Substitutions in an antibody Fv modelled against the exodeoxyribonuclease 7 small subunit

A valine lies at the heart of this site, a hydrophobic spot on a helix rich in lysine and glutamate. The target is the small subunit of exodeoxyribonuclease 7 from Alphaproteobacteria, and the binder is an antibody Fv. Every structure and outcome here comes from computation, not from measured binding.

Target sequence: MNENKKKDISFEEAMKDLEKIVEELNNGDLDLEKAINAYEKGVVLKNICEEKLKNAKERVEKIKPDDLEKV

Starting design: VH: EVKLEESGGGLVQPGRSMKLSCVASGFDSDLIIMNWVRQSPEKGLEWIAQIIDLPPYRETYYSDSVKGRFTISRDDSKSSVYLQMKNLRSEDMGIYYCTWEEIGSINWGQGTSVTVSS VL: DVVMTQTPLSLPVSLGDQASISCRSSQSLLDSDGHNELHWYLQKPGQSPKLLIHRASNRASGVPDRFSGSGSGTDFTLKISRVEAEDLGVYFCSQQLQYPYTFGGGTKLELK

Predicted complex (target, then binder):
Amino acid sequence: MNENKKKDISFEEAMKDLEKIVEELNNGDLDLEKAINAYEKGVVLKNICEEKLKNAKERVEKIKPDDLEKV
Amino acid sequence: EVKLEESGGGLVQPGRSMKLSCVASGFDSDLIIMNWVRQSPEKGLEWIAQIIDLPPYRETYYSDSVKGRFTISRDDSKSSVYLQMKNLRSEDMGIYYCTWEEIGSINWGQGTSVTVSS
Amino acid sequence: DVVMTQTPLSLPVSLGDQASISCRSSQSLLDSDGHNELHWYLQKPGQSPKLLIHRASNRASGVPDRFSGSGSGTDFTLKISRVEAEDLGVYFCSQQLQYPYTFGGGTKLELK
Repeated sequence: MNENKKKDISFEEAMKDLEKIVEELNNGDLDLEKAINAYEKGVVLKNICEEKLKNAKERVEKIKPDDLEKV
Repeated sequence: EVKLEESGGGLVQPGRSMKLSCVASGFDSDLIIMNWVRQSPEKGLEWIAQIIDLPPYRETYYSDSVKGRFTISRDDSKSSVYLQMKNLRSEDMGIYYCTWEEIGSINWGQGTSVTVSS
Repeated sequence: DVVMTQTPLSLPVSLGDQASISCRSSQSLLDSDGHNELHWYLQKPGQSPKLLIHRASNRASGVPDRFSGSGSGTDFTLKISRVEAEDLGVYFCSQQLQYPYTFGGGTKLELK
């Protein structure tokens, strides 16, 4: 895929983008339609962050030897 | 109102490939979260794949039953979602629906039938 | 995977009856924000499923108020206060808390 030298977007980068959306919502300058749109994007981005965190936890749980053996 | 129309189904032999399309119309917001779900008599409703397209983010998720064989994708116009199915098996037979979800709303297409038969 | 179990498999009713359908999940569906990611659908013959209830208790747009959802965690109930002919079909519950999303096996609401 020619577009596929894309960088993997990190959890930290996703969190920064989420924080920007939260700041935008707290600003209070958005009209109703823009506020609803920003909120919806924030919900989606939150889910992305949670999945990235879950995947990172699973990788850590697989680290051996026995210092992190998981149930 | 949003309408989703699937196409590309039909009869296919095991081991072969097939590409499904879903065309969306009537929407007034970005199509961010799209899924494929299939329905069969043996397994009922089964979620297959999801694409989340929120630039610069494009995230895909797959059920284990199709991971490595199926690929969900979108076109650049963002009006269509695809499901590329490779190495089809008899257990992949069913009606395939595309869905679009947003908070409080999940829209389903009418489905396209996939029959896997030797 | 989260297993979704519906009871009964078939629910014969007369028009005007109250109907109650149960859905139980193998683990809690409560998300970090306190929402239950449990949804109910109705599928009529020859049609695709249509959303009735999202997040356990919220009716989707256009769904009559005779439909109500309740429950939390692992036990959920869909109630129809007065069954009408248009309510007949197969009802599914679904969880969308974690991948893979999973569905119950369905409950057929049919006339006696």

Numbering is sequential along each chain. Binder residues are marked VH or VL; all others belong to the target. At the start, VH loops cover the hydrophobic patch around Val44, Leu45 and Ile48, while VL meets Lys46, Glu50 and Glu51. Each mutant is made from the running best and compared with it.

1. What happens when VH tyrosine 57 goes to phenylalanine and VL serine 32 to glutamine? Result: The pair is predicted to be deleterious. VH Tyr57, in CDR-H2, packs against Ile9, Ala14, Leu45 and Ile48 and hydrogen-bonds to Asp17; VL Ser32, in CDR-L1, hydrogen-bonds to Glu50. Phenylalanine lacks the hydroxyl and glutamine is longer than serine, so either bond could suffer, but the mutant cannot be placed reliably.

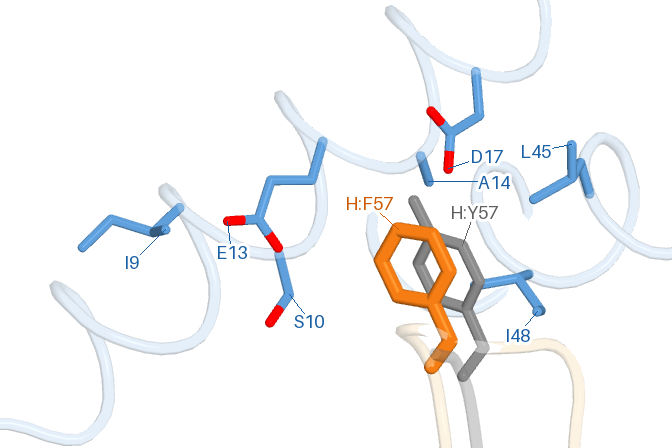
VH tyrosine 57 to phenylalanine near Ile9, Asp17 and Ile48, with the old side chain gray, the new one orange and target residues blue. These views use one predicted model apiece and draw its polar contacts as dashes; a bond that most other predictions lack is treated as absent in the text.

2. How does VH tyrosine 57 to lysine fare with VL serine 32 to alanine? Result: The prediction is deleterious. Lysine could in principle pair with Asp17, but it gives up the ring's broad packing surface, and alanine has no hydroxyl for Glu50. With no dependable pose, these explanations remain inferences.

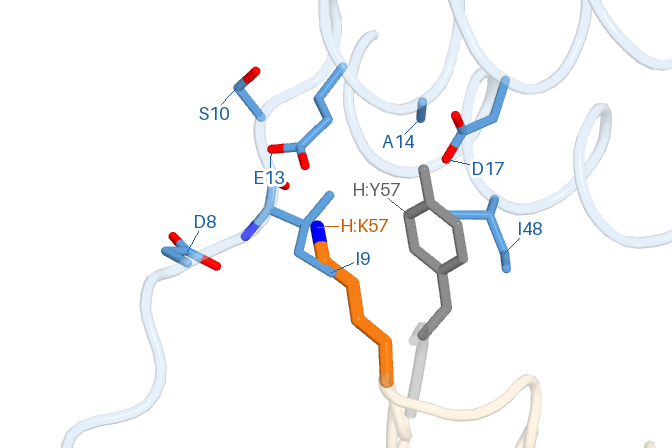
VH tyrosine 57 to lysine, overlaid on the earlier pose, near Glu13, Asp17 and Ile48.

3. What of VH isoleucine 52 to leucine with VH tyrosine 57 to leucine? Result: These substitutions are predicted to be deleterious. Both original CDR-H2 residues rest on Ile48. The leucines keep the region hydrophobic, so shape or the missing hydroxyl may matter, although the new contacts are uncertain.

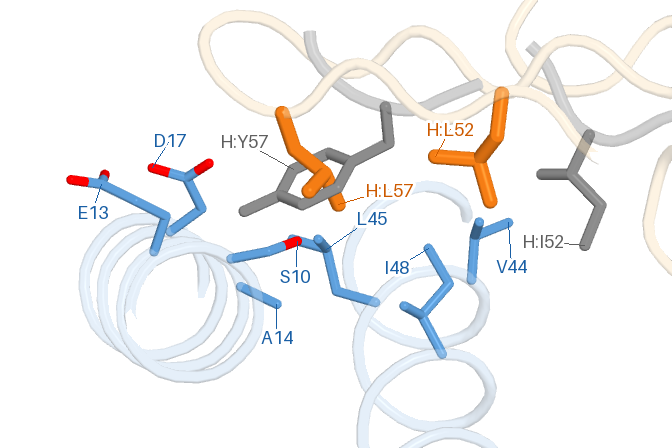
VH isoleucine 52 and tyrosine 57, each to leucine, near Asp17, Val44 and Ile48.

4. What follows from VH leucine 54 to lysine and VH tyrosine 57 to isoleucine? Result: A deleterious effect is predicted. VH Leu54 lies against Lys41, Val44 and Leu45, where lysine would bring a positive charge to hydrophobic surface and near another lysine. Isoleucine also cannot hydrogen-bond to Asp17. No trustworthy pose emerges to test either idea.

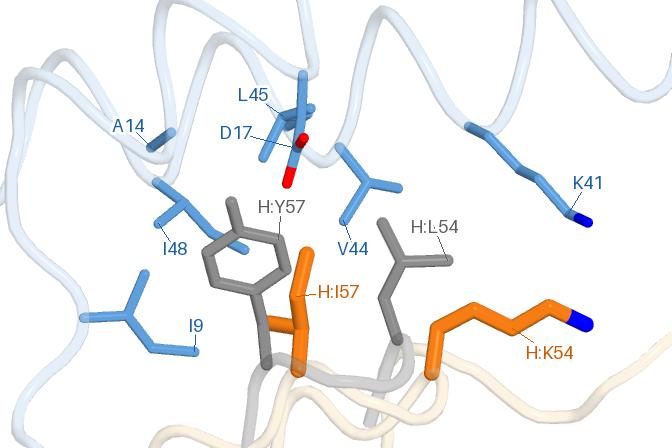
VH leucine 54 to lysine and tyrosine 57 to isoleucine, overlaid on the earlier pose, near Asp17, Lys41 and Leu45.

5. What is the effect of VH isoleucine 33 to valine with VL tyrosine 99 to phenylalanine? Result: The combination is predicted to be neutral, and the running best stays. VH Ile33, in CDR-H1, touches Val44, and VL Tyr99, in CDR-L3, lies against Glu51. The lost methyl and hydroxyl may be dispensable, though this mutant's placement is also unresolved.

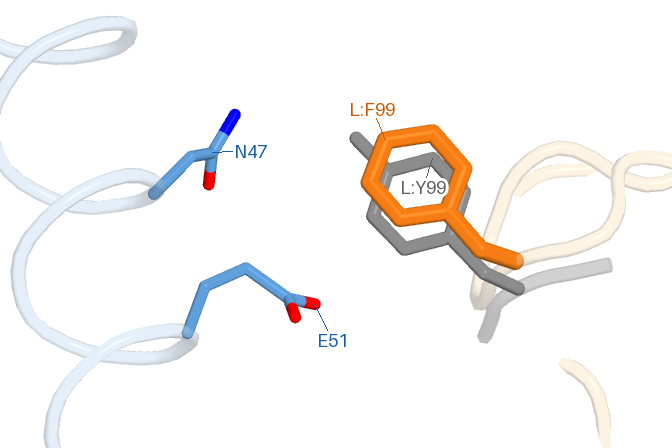
VL tyrosine 99 to phenylalanine near Asn47 and Glu51.

6. How do VH isoleucine 52 to methionine and VH tyrosine 57 to leucine do together? Result: They are predicted to be deleterious. Flexible methionine replaces the branched residue on Ile48, and the ring and hydroxyl beside Asp17 are gone. The pose is uncertain, but every deleterious mutant so far lacks VH Tyr57, making that loss a plausible common cause.

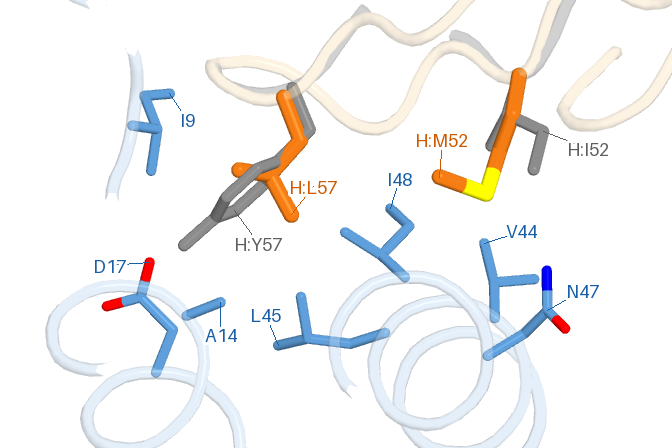
VH isoleucine 52 to methionine and tyrosine 57 to leucine, overlaid on the earlier pose, near Asp17, Val44 and Ile48.

7. What happens with VH proline 55 to aspartate and VH glutamate 102 to arginine? Result: The pair is predicted to be beneficial and becomes the running best. VH Pro55 has no stable contact, whereas aspartate forms a salt bridge with Lys6. In CDR-H3, arginine removes a negative charge near Glu40 without yet finding a steady partner. The pose shifts: VH Asp53, Pro56 and Arg58 engage Lys6 and Lys7 in the target's N-terminal loop, while VH Tyr57 leaves Leu45 and VH Glu59 leaves Ile48. Better charge matching at either position could explain the gain.

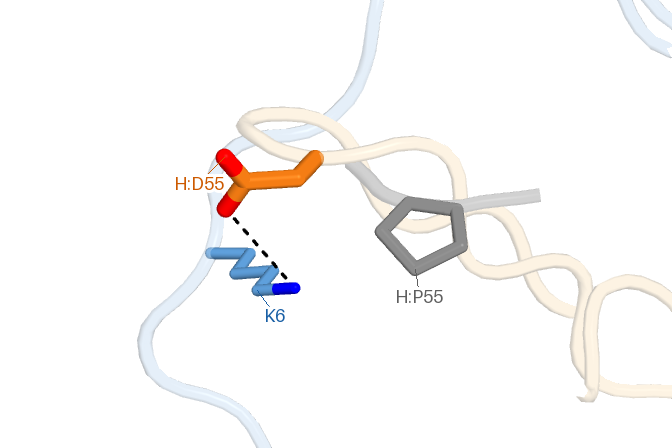
VH proline 55 to aspartate beside Lys6.

8. What about VH aspartate 55 to glutamate with VH proline 56 to glutamine? Result: The predicted effect is neutral, so neither is kept. The longer acid exchanges its salt bridge with Lys6 for one with Lys41 and meets Lys6 through a backbone hydrogen bond. VH Gln56 only grazes the loop, losing proline's main-chain bond to Lys7. Gains and losses may cancel.

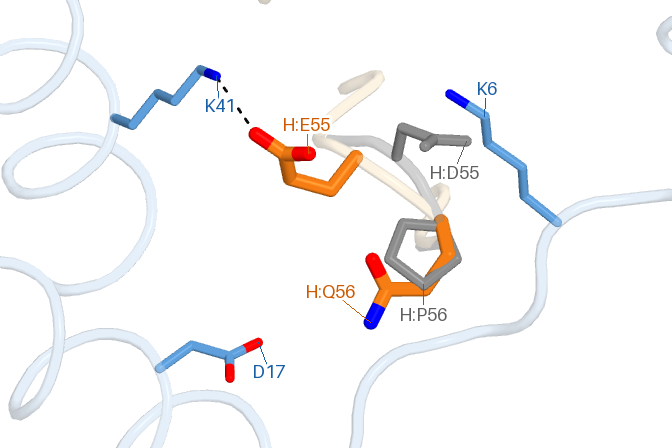
VH aspartate 55 to glutamate and proline 56 to glutamine near Lys6, Asp17 and Lys41.

9. What comes of VH isoleucine 51 to arginine and VH proline 56 to glutamate? Result: This mutant is predicted to be strongly beneficial and is the new running best. VH Arg51 just brushes Lys6, where isoleucine has no steady contact, and VH Glu56 keeps the main-chain bond to Lys7. VH Leu31 settles onto Glu40, Lys41 and Val44, while VH Ile32 and Ile33 leave Val44 and VH Asp53 loses its salt bridge to Lys6. The substituted residues' contacts hardly explain so large a gain; an effect on loop shape is possible.

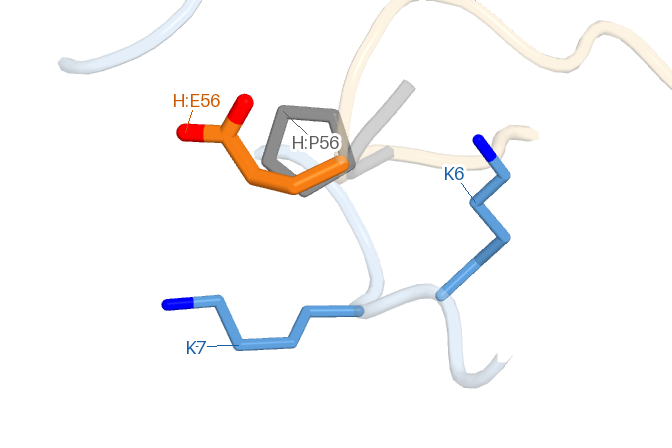
VH proline 56 to glutamate near Lys6 and Lys7.

10. What if VH arginine 51 returns to isoleucine while VH leucine 54 goes to isoleucine? Result: The prediction is strongly deleterious. VH Ile54 keeps leucine's contacts with Lys41, Val44 and Leu45, and position 51 loses only its slight touch on Lys6. Farther off, VH Asp30 loses a salt bridge to Lys41, VH Leu31 leaves Glu40 and Lys41, and VH Ile32 and Ile33 return to Val44. The arginine may therefore act indirectly.

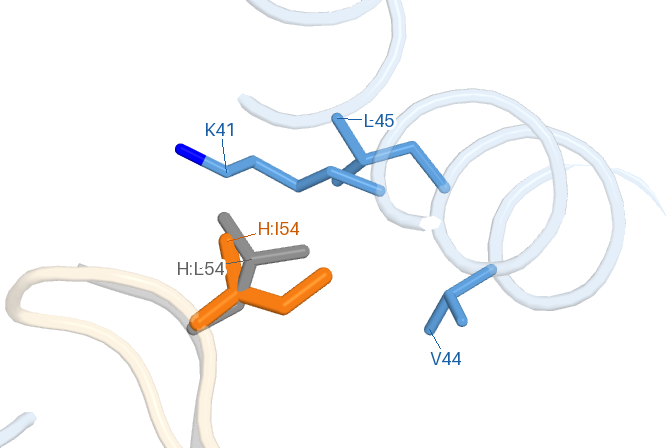
VH leucine 54 to isoleucine near Lys41, Val44 and Leu45.

11. How does VH leucine 54 to isoleucine fare alongside VH aspartate 28 to lysine? Result: Together they are predicted to be neutral and are not carried forward. VH Ile54 again preserves the packing, and VH Lys28, in CDR-H1, skims Glu33 where aspartate has no steady contact. Unless that lysine masks a cost, the previous mutant's decline points to losing VH Arg51. VH Leu31 lets go here too, so its packing seems replaceable.

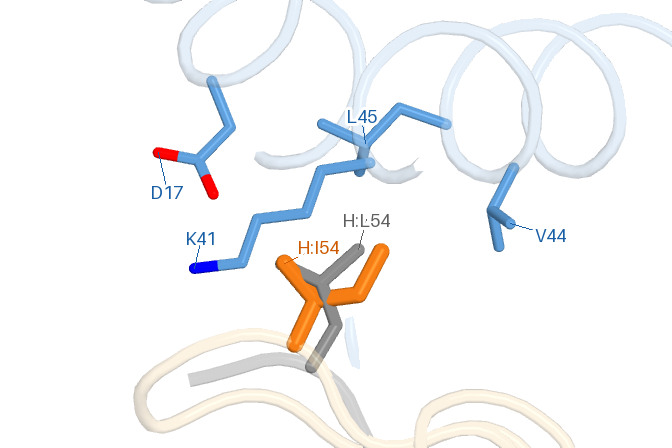
VH leucine 54 to isoleucine near Asp17, Lys41, Val44 and Leu45.

12. What follows from VH tyrosine 57 to glutamate and VL tyrosine 99 to proline? Result: A strongly deleterious effect is predicted. VH Tyr57 now lies against Lys7, Ile9 and Glu13; glutamate keeps only Ile9 and sits close to the like charges of Glu13 and Asp17. VL Pro99 gives up the packing on Glu51. Repulsion and the loss of either ring could all contribute.

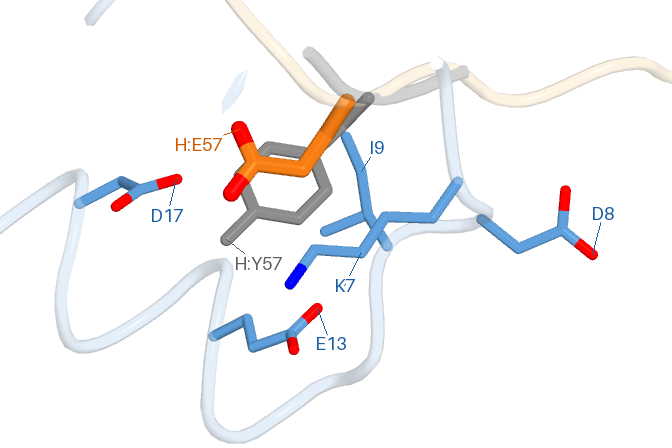
VH tyrosine 57 to glutamate near Ile9, Glu13 and Asp17.

13. What do VH glutamate 56 to proline and VH arginine 58 to valine do? Result: They are predicted to be strongly deleterious. VH Arg58 forms a salt bridge with Asp8 and hydrogen-bonds to the backbone of Lys6, Lys7 and Ile9. Valine retains only packing on Lys6 and the main-chain bond to Lys7, while VH Pro56 loses glutamate's bond to Lys7. A looser hold on this loop is the likely cause.

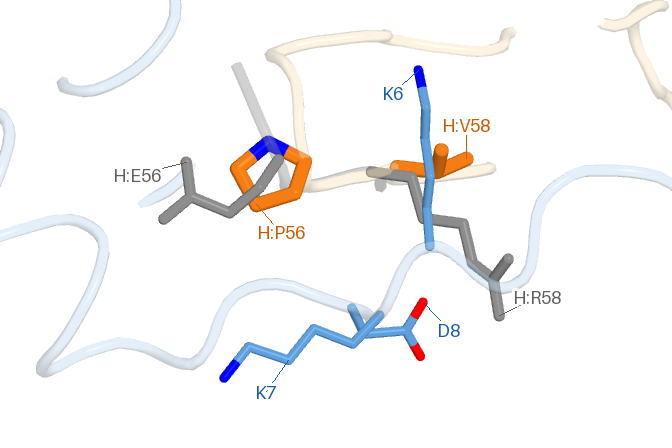
VH glutamate 56 to proline and arginine 58 to valine near Lys6, Lys7 and Asp8.

14. What is the outcome of VH isoleucine 52 to glycine with VH arginine 58 to lysine? Result: The pair is predicted to be strongly deleterious. Glycine removes the side chain covering Val44 and Ile48 and may loosen CDR-H2. Lysine keeps the charge that suits Asp8 but offers fewer hydrogen-bond donors than arginine. The mutant has no reliable pose, and the two effects cannot be separated.

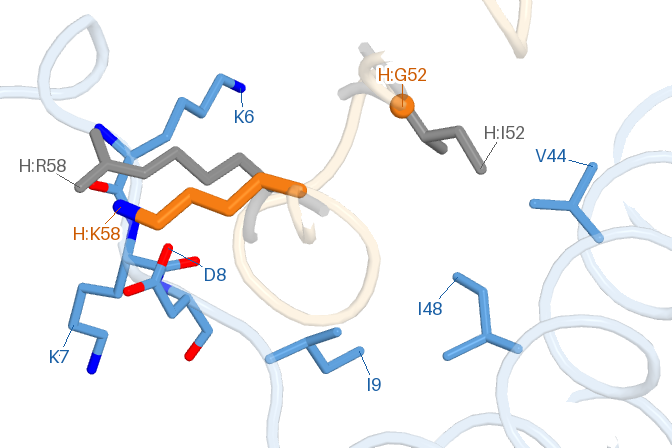
VH isoleucine 52 to glycine and arginine 58 to lysine, overlaid on the earlier pose, near Asp8, Val44 and Ile48.

15. What happens with VH aspartate 30 to glutamine and VH glutamate 56 to phenylalanine? Result: Neutral is the prediction, leaving the running best unchanged. VH Gln30 gives up the salt bridge and only skirts Lys41. VH Phe56 adds packing on Met1 and keeps the bond to Lys7, which needs only the main chain. Position 56 thus seems not to require an acid.

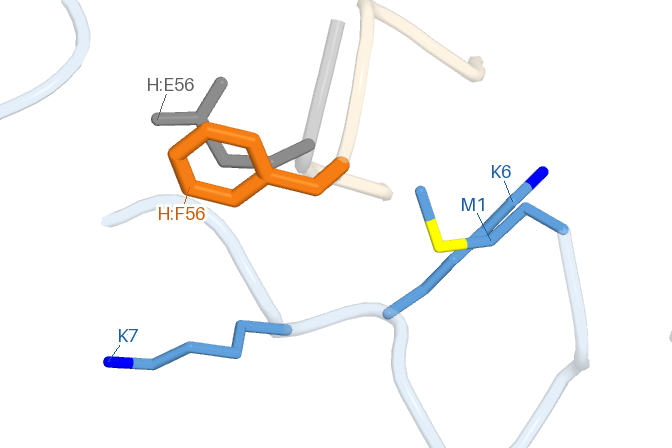
VH glutamate 56 to phenylalanine near Met1, Lys6 and Lys7.

The overall best is mutant 9, predicted to be far better than the start, with a moderately confident interface. It carries VH isoleucine 51 to arginine, proline 55 to aspartate, proline 56 to glutamate and glutamate 102 to arginine.

Final design: VH: EVKLEESGGGLVQPGRSMKLSCVASGFDSDLIIMNWVRQSPEKGLEWIAQRIDLDEYRETYYSDSVKGRFTISRDDSKSSVYLQMKNLRSEDMGIYYCTWERIGSINWGQGTSVTVSS VL: DVVMTQTPLSLPVSLGDQASISCRSSQSLLDSDGHNELHWYLQKPGQSPKLLIHRASNRASGVPDRFSGSGSGTDFTLKISRVEAEDLGVYFCSQQLQYPYTFGGGTKLELK

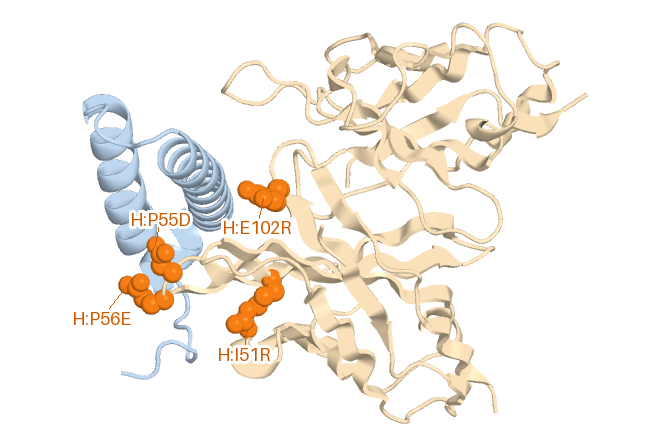
The final complex, with the target pale blue, the binder pale orange and side chains differing from the start as orange spheres.

Although substitutions always come in pairs, the predictions favor a hydrophobic centre ringed by complementary charges. Val44, Leu45 and Ile48 suit isoleucine at VH 52 and leucine or isoleucine at VH 54, with tyrosine at VH 57 over Ile9. The N-terminal loop favors main-chain bonding from VH 56 and arginine at VH 58, facing Asp8. VH Arg51 appears valuable despite scant contact.

At the rim, the favored model pairs an acid at VH 55 with Lys41, VH Arg102 with Glu40, VH Glu59 with Lys52 and VL Asp33 with Lys46, while VL Ser32 hydrogen-bonds to Glu50 and a ring at VL 99 rests on Glu51. The predictions argue against replacing VH Tyr57, Arg58, Arg51 or Ile52, and against placing acids beside Glu13, Asp17 or Glu40.